Target, a CXXX repeat peptide modification system protein from Eubacteriales, or possibly one domain of it: MMNHIKVGKVTVAEKNFMLPIYNRRASLEELILTVSEKVHPDLYGKINNDLASTRIEYDNWWQKMQQKYSWKVNQNGYWIMDFNTCEVMLNEECEQANV

Starting antibody Fv, numbered sequentially along each chain: VH: QVQLVQSGAEVKKPGSSVKVSCKASGGNFSRYGIGWVRQAPGQGLEWVGSVLFSTGTANYARKFQGRVTITADKSSNIAYMELTSLRFEDTAVYYCARIRRALSYGFYEYFGAGMDVWGQGTTVTVSS VL: QSALTQPPSASGSPGQSVTISCTGTYNEFINLNYVSWYQQHAGKVPKLMIFEVRFRASGVPDRFSGSKSGNTASLTVSGLQAEDEADYYCSSVDVLKPVIVFGGGTKLTVL

A model of the two together, with the target as the first chain:
């Protein structure tokens, strides 16, 4: 069971900056699974380098937004952004399972 | 309430193998990883490898590649670390720790997001 | 050729601030956005203090703070207390390999 708490929003411009980074990271993550480093080392290397750089850009954006807006955080939660509404939600996983 | 309880101390001869268990309880571990970190006497922390409960996917430090196998049994909530071809320098306390989810990613990218719950440690001594 | 470089020691007097650095190596894709800091008292298990650069773990006092700039992350302990005397480790991710990396540790002495 997930608890969803709206913690804030970003501007449309901020979302538009992230959207291509998000899509590029997702596409590269899928692509690298289809390429063998052993069989195609040069292609794998180019994809892996691009993925590494893109992951850093992705994480830099999240850090910059959090630093600007100071969203709530929890030990067991994580952020999700709705690209349609620019809203940021804190999702908390329920820790009350069969203890 | 989240707990990680490890198997007891082991004394091993060089060239043998050790398998340390880490039982996870008190929470939902399906979206978390278990990392294995060792500490030799008087030394710092050294990452050995990690495993995801959800997929069984494991990743290892290059230093241990070929000698370590890390697994997770979802049905029992136990993670295991097996280290083979033991050497004297493998003498250390071996910790398991839960790797928290990354704040910004929302599912799998929790390697390196922090180890928020630690087991008590398992002392492995390699001696002749 | 890893890794994260920390000074081997740091010190301060009670009430002062101390900053411990954690610097990534030139030849690796260390993603400092995943920097975590651990405190370890002698004979004890490590305790997570800071995750993802600046977020305090549950129960960690607000005198512990984290930051990064360029290829260096920093842990700052303000209002230093005797109980802060411990070993401190940073860790992060090399996103290229991928692997988790620990720094060598810093022994913090409270004078």
């Amino acid at each position: 069971m997930m608890n969803h708490i709206k913690v804030g929003k970003v501007t449309v411009a901020e979302k538009n900056f992230m959207l291509p980074i998000y899509n590029r990271r997702a596409s590269l993550e899928e692509l690298i699974l289809t390429v063998s480093e052993k069989v195609h080392p040069d292609l794998y290397g180019k994809i892996n380098n691009d993925l590494a750089s893109t992951r850093i850009e992705y994480d830099n954006w999240w850090q910059k937004m959090q630093q600007k807006y100071s969203w709530k955080v929890n030990q067991n939660g994580y952020w999700i952004m709705d690209f349609n509404t620019c809203e940021v939600m804190l999702n908390e996983e329920c820790e009350q399972a069969n203890v | 309430q989240v707990q990680l309880v490890q198997s007891g101390a082991e004394v091993k001869k060089p060239g043998s193998s050790v398998k340390v268990s880490c039982k996870a309880s008190g929470g939902n571990f399906s979206r978390y990883g278990i990392g294995w970190v060792r500490q030799a006497p008087g030394q710092g922390l050294e990452w050995v490898g990690s495993v995801l409960f959800s997929t069984g996917t494991a990743n290892y430090a290059r230093k241990f590649q070929g000698r370590v196998t890390i697994t997770a049994d979802k049905s029992s909530n136990i993670a295991y670390m097996e280290l083979t071809s033991l050497r004297f320098e493998d003498t250390a306390v071996y910790y398991c720790a839960r790797i928290r989810r990354a704040l910004s990613y929302g599912f799998y990218e929790y390697f390196g997001a922090g180890m928020d719950v630690w087991g008590q440690g398992t002392t492995v001594t390699v001696s002749s | 050729q890893s890794a994260l470089t920390q000074p081997p020691s740091a010190s301060g007097s009670p009430g002062q601030s101390v900053t411990i650095s954690c610097t990534g190596t030139y030849n690796e894709f260390i993603n400092l956005n995943y920097v975590s800091w651990y405190q370890q008292h002698a004979g004890k298990v490590p305790k997570l203090m800071i995750f993802e650069v600046r977020f305090r773990a549950s129960g960690v006092p607000d005198r512990f703070s984290g930051s990064k700039s360029g290829n260096t992350a920093s842990l700052t302990v303000s209002g230093l207390q005797a109980e802060d005397e411990a070993d401190y480790y940073c860790s992060s991710v090399d996103v290229l390999k991928p692997v988790i990396v620990f720094g060598g540790g810093t022994k913090l002495t409270v004078l």

The site spans a helical face and an adjoining strand with its loops. The light chain lies mostly along the target helix running from Asn48 to Gln67, while heavy CDR-H3 reaches between that helix and the strand carrying Tyr78 and Trp79. All structures and outcomes here are model predictions, untested by experiment.

The first round tries proline in place of heavy Ser104, tyrosine in place of light Phe29 and leucine in place of light Phe55; predicted binding drops sharply. No reliable pose emerges. Originally, the Ser104 backbone hydrogen-bonds to target Tyr58 and Trp62, Phe29 touches Ala52, and Phe55 rests against Gln66, Val73 and Trp79. Proline lacks a backbone NH and leucine offers less surface, but no single mutation can be blamed.

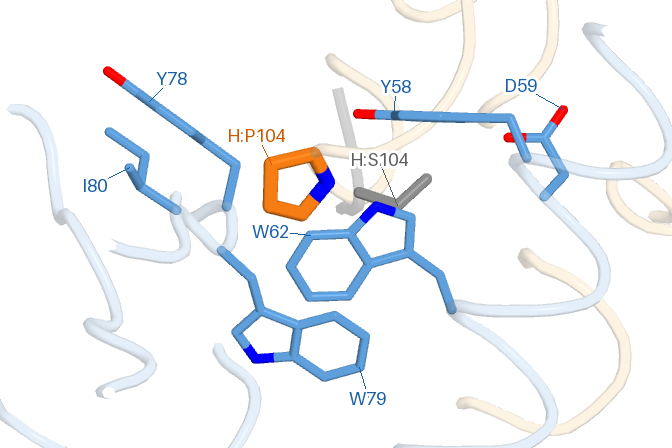
Proline in place of heavy Ser104, laid onto the earlier pose near target Tyr58, Asp59, Trp62 and Trp79, with the old side chain gray, the new orange and the target blue. Dashes in these pictures mark polar contacts in a single prediction; the text counts only contacts that most of the models share.

When you put glutamine in place of light Asn33, arginine in place of light Ser58 and asparagine in place of light Leu96, predicted affinity falls steeply. Again the model cannot place the binder convincingly. The original residues hydrogen-bond to target Asn60, Gln75 and Asn48, respectively, and Leu96 also lies against Asn49. Changing their size or polarity together may disturb the fit across the light chain, so the starting sequence remains the working design.

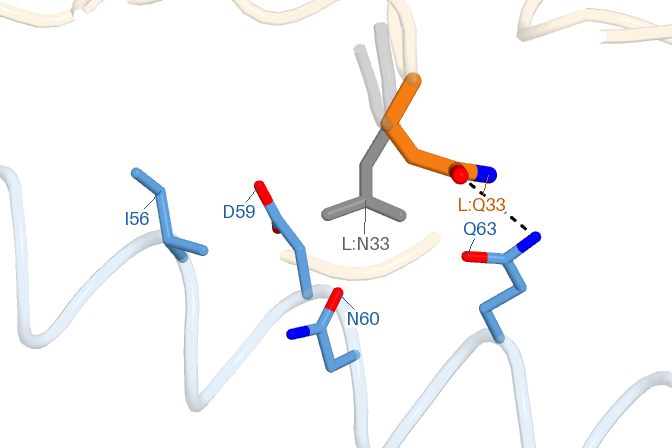
Glutamine in place of light Asn33, with target Ile56, Asp59, Asn60 and Gln63.

Asparagine in place of heavy Arg98 is evaluated next, and the computed call is neutral. The CDR-H3 arginine only grazes target Asn76 and Glu95, and asparagine makes no lasting contact, so there seems little to lose here. The mutation is set aside.

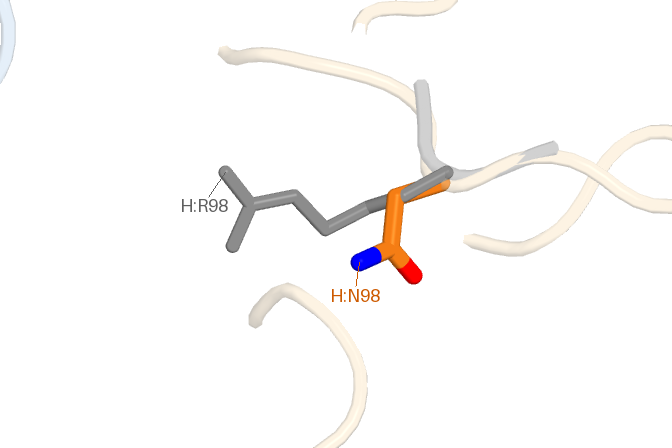
Asparagine in place of heavy Arg98, with the old binder laid onto the new pose.

Here's the takeaway for tyrosine in place of heavy Arg98: modelled binding holds steady. The ring finds no stable partner either. Light Phe51 gains contact with target Gln75, while heavy Arg100 loses its hydrogen bonds to that loop's backbone. Arg98 stays.

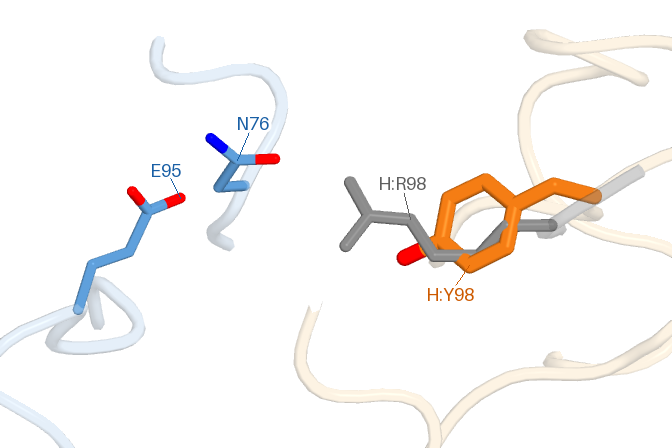
Tyrosine in place of heavy Arg98, with target Asn76 and Glu95.

Proline in place of heavy Phe107 appears to improve predicted binding. Phenylalanine has no consistent target contact, whereas proline sits against Tyr78, and heavy Glu109 no longer lies near the like-charged target Glu29. Proline pairs well with aromatic rings and may also hold CDR-H3 in a useful shape. It joins the working design.

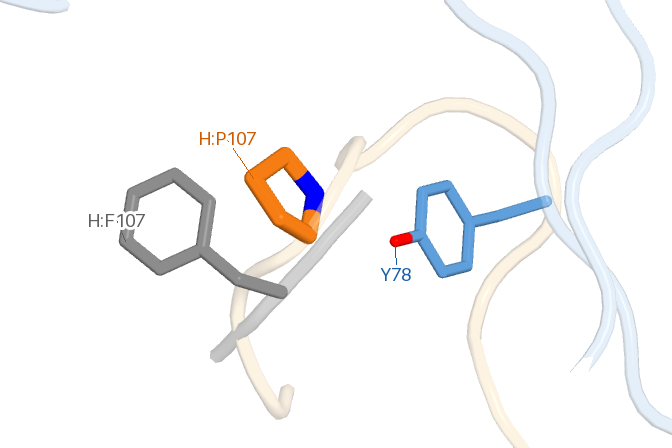
Proline in place of heavy Phe107, with target Tyr78.

As far as predicted binding goes, histidine in place of light Asn33 is detrimental. It still touches target Asp59 and Gln63 but loses the hydrogen bond to Asn60. Light Glu52 and Arg54 also give up their bonds to Gln63, although light Lys68 gains one. The ring probably fits this polar patch less well than the small amide, which is retained.

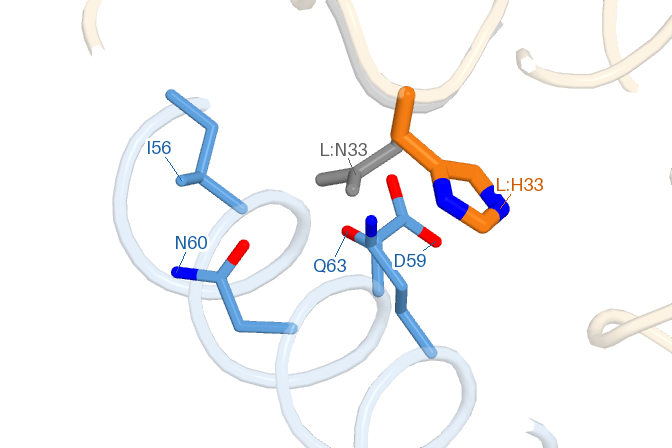
Histidine in place of light Asn33, with target Ile56, Asp59, Asn60 and Gln63.

The next round tries asparagine in place of heavy Asp116; binding is about unchanged, per the model. Where aspartate merely brushes target Gln75 and Asn76, the amide hydrogen-bonds to Asn76. Lost contacts from light Glu52 to Gln63 and light Phe55 to Trp79 may offset that gain. The working design keeps aspartate.

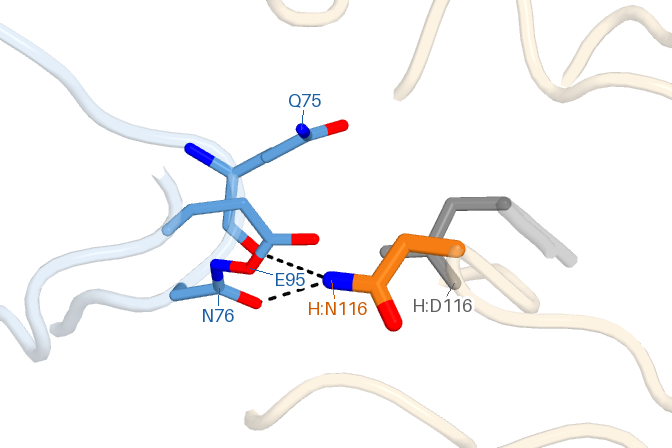
Asparagine in place of heavy Asp116, with target Gln75, Asn76 and Glu95.

When you put arginine in place of heavy Tyr105, predicted affinity falls. Tyrosine hydrogen-bonds to target Glu29 and lies against Arg55. Arginine forms a salt bridge with Asp59 but brings its positive charge close to Arg55. Repulsion and the loss of the ring plausibly outweigh the new pairing, and tyrosine stays.

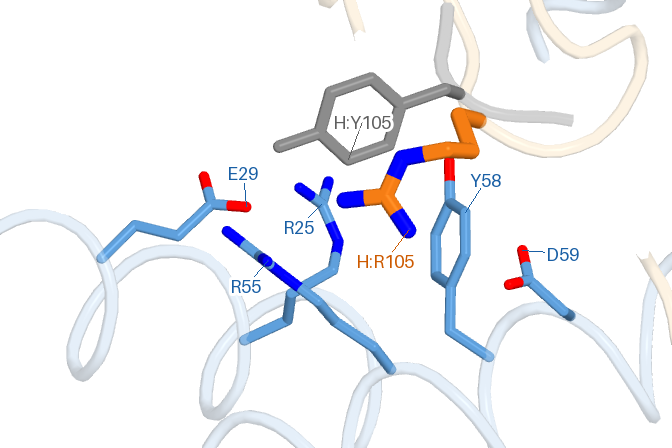
Arginine in place of heavy Tyr105, with target Arg25, Glu29, Arg55, Tyr58 and Asp59.

Serine in place of heavy Thr55 is evaluated, and the predicted effect is neutral. Neither residue engages the target from this CDR-H2 position, so removing a methyl group seems to matter little. The mutation is not kept.

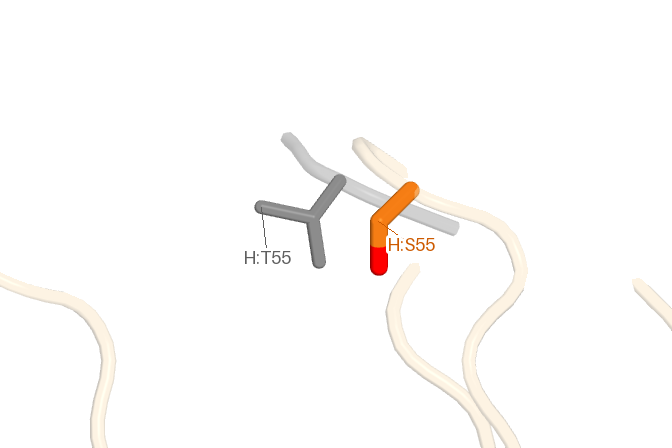
Serine in place of heavy Thr55, with no target residue close enough to draw.

The takeaway for lysine in place of heavy Arg101 is that computed binding holds steady. Both lean on target Tyr78, suggesting that either long, positive side chain serves. Heavy Tyr105 loses its hydrogen bond to Glu29 without evident cost. Arginine remains.

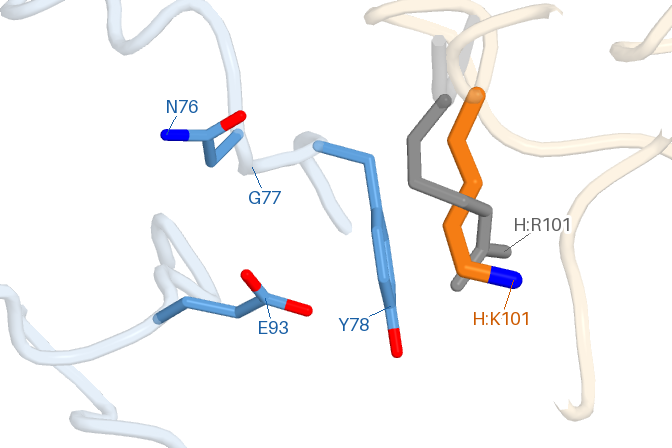
Lysine in place of heavy Arg101, with target Asn76, Gly77, Tyr78 and Glu93.

Valine in place of heavy Pro107 appears to impair binding in the model. Valine leaves target Tyr78 and only skims Arg25 and Glu29. Heavy Tyr105 takes up contact with Tyr78, and heavy Ser104 loses its backbone bond to Tyr58. Since phenylalanine also trails proline, loop shape probably matters more here than hydrophobicity alone. Proline stays.

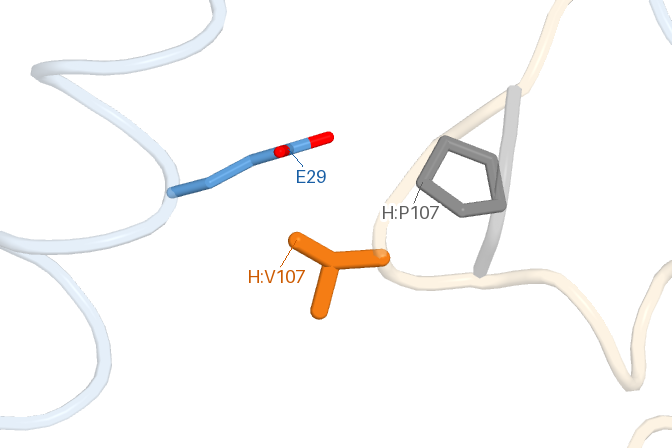
Valine in place of heavy Pro107 near target Glu29, with the old binder laid onto the new pose.

As far as modelled binding goes, methionine in place of heavy Leu103 is beneficial. It preserves leucine's contacts with target Val73 and Trp79, including the backbone-to-backbone hydrogen bond to Trp79, and extends to Asn74, Gly77 and Tyr78. The longer, unbranched chain seems to follow this surface more closely. Methionine enters the working design.

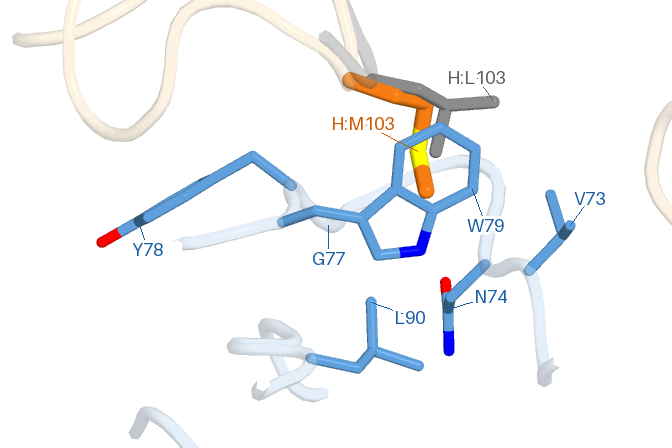
Methionine in place of heavy Leu103, with target Val73, Asn74, Gly77, Tyr78, Trp79 and Leu90.

Another round tries glycine in place of heavy Tyr108; binding drops, per the model. Neither residue holds a target contact, so the interface does not explain the result. Glycine may leave CDR-H3 too flexible, and tyrosine is retained.

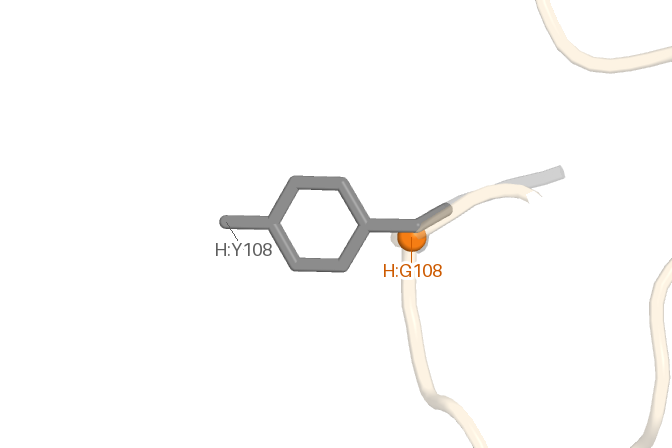
Glycine in place of heavy Tyr108, with no target residue close enough to draw.

When you put asparagine in place of heavy Asp116, arginine in place of light Phe29 and arginine in place of light Tyr34, predicted affinity rises. Asn116 again hydrogen-bonds to target Asn76. Arg29 trades phenylalanine's packing against Asn49 and Ala52 for a hydrogen bond to Asn49, and Arg34 replaces tyrosine's hydrogen bond to Asp59 with a salt bridge. Asn116 alone was neutral in an earlier background, which suggests the arginines contribute, but their shares cannot be separated. All three are carried forward.

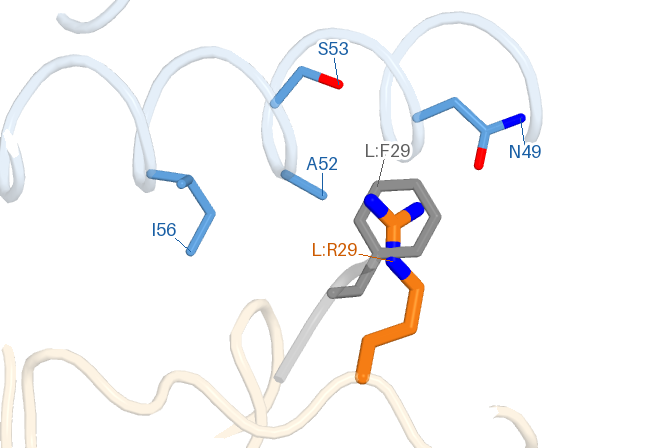
Arginine in place of light Phe29, with target Asn49, Ala52, Ser53 and Ile56.

Alanine in place of heavy Gly33 is evaluated, and the computed call is unfavorable. Neither engages the target, and the only contact change, heavy Arg101 returning to Tyr78, does not account for the decline. CDR-H1 may have little room for the added methyl group. Glycine stays.

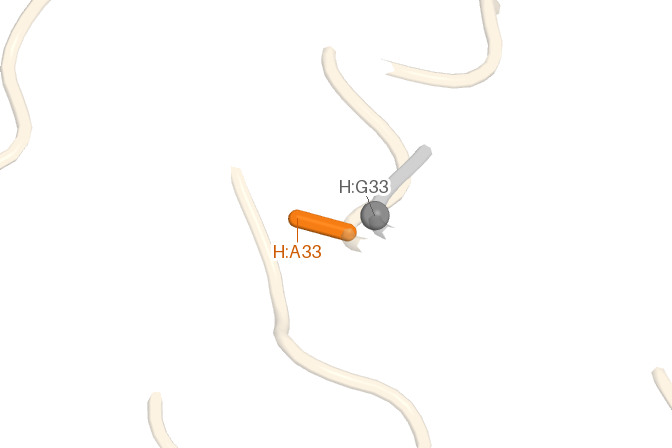
Alanine in place of heavy Gly33, with no target residue close enough to draw.

The best design carries heavy Met103, Pro107 and Asn116 with light Arg29 and Arg34. Its predicted binding is far better than the start's, and its interface is modelled with confidence.

Final sequence: VH: QVQLVQSGAEVKKPGSSVKVSCKASGGNFSRYGIGWVRQAPGQGLEWVGSVLFSTGTANYARKFQGRVTITADKSSNIAYMELTSLRFEDTAVYYCARIRRAMSYGPYEYFGAGMNVWGQGTTVTVSS VL: QSALTQPPSASGSPGQSVTISCTGTYNERINLNRVSWYQQHAGKVPKLMIFEVRFRASGVPDRFSGSKSGNTASLTVSGLQAEDEADYYCSSVDVLKPVIVFGGGTKLTVL

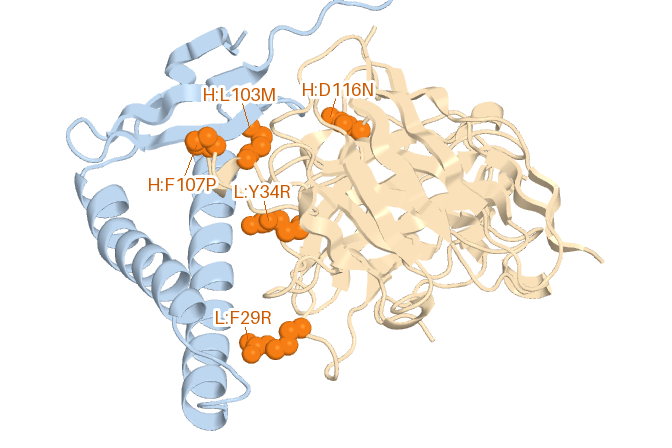
The final complex, with the target pale blue, the binder pale orange and side chains that differ from the start as orange spheres.

Against the target's Val73 to Trp79 stretch, the predictions favor a flexible hydrophobic chain at heavy 103, backbone-bonded to Trp79, and proline at heavy 107 against Tyr78. They retain heavy Ser104 bonded to Tyr58 and Trp62, aromatic heavy Tyr105 against Arg25 and Tyr58, and light Phe55 over Val73 and Trp79.

Along the helix, they favor polar partners: light Asn33 for Asn60 and, as part of a combined change, light Arg29 for Asn49 and Arg34 for Asp59. At the acidic edge, heavy Arg31 pairs with Glu93 and heavy Arg98 with Glu95, although Arg98 was replaceable in the starting design.

They disfavor positive charge at heavy 105 beside target Arg55, histidine at light 33 and valine at heavy 107. The combinations containing heavy Pro104 or light Gln33 fare far worse, with no culprit isolated. Heavy Tyr108 and Gly33 also appear worth keeping, even though neither holds a steady contact with the target.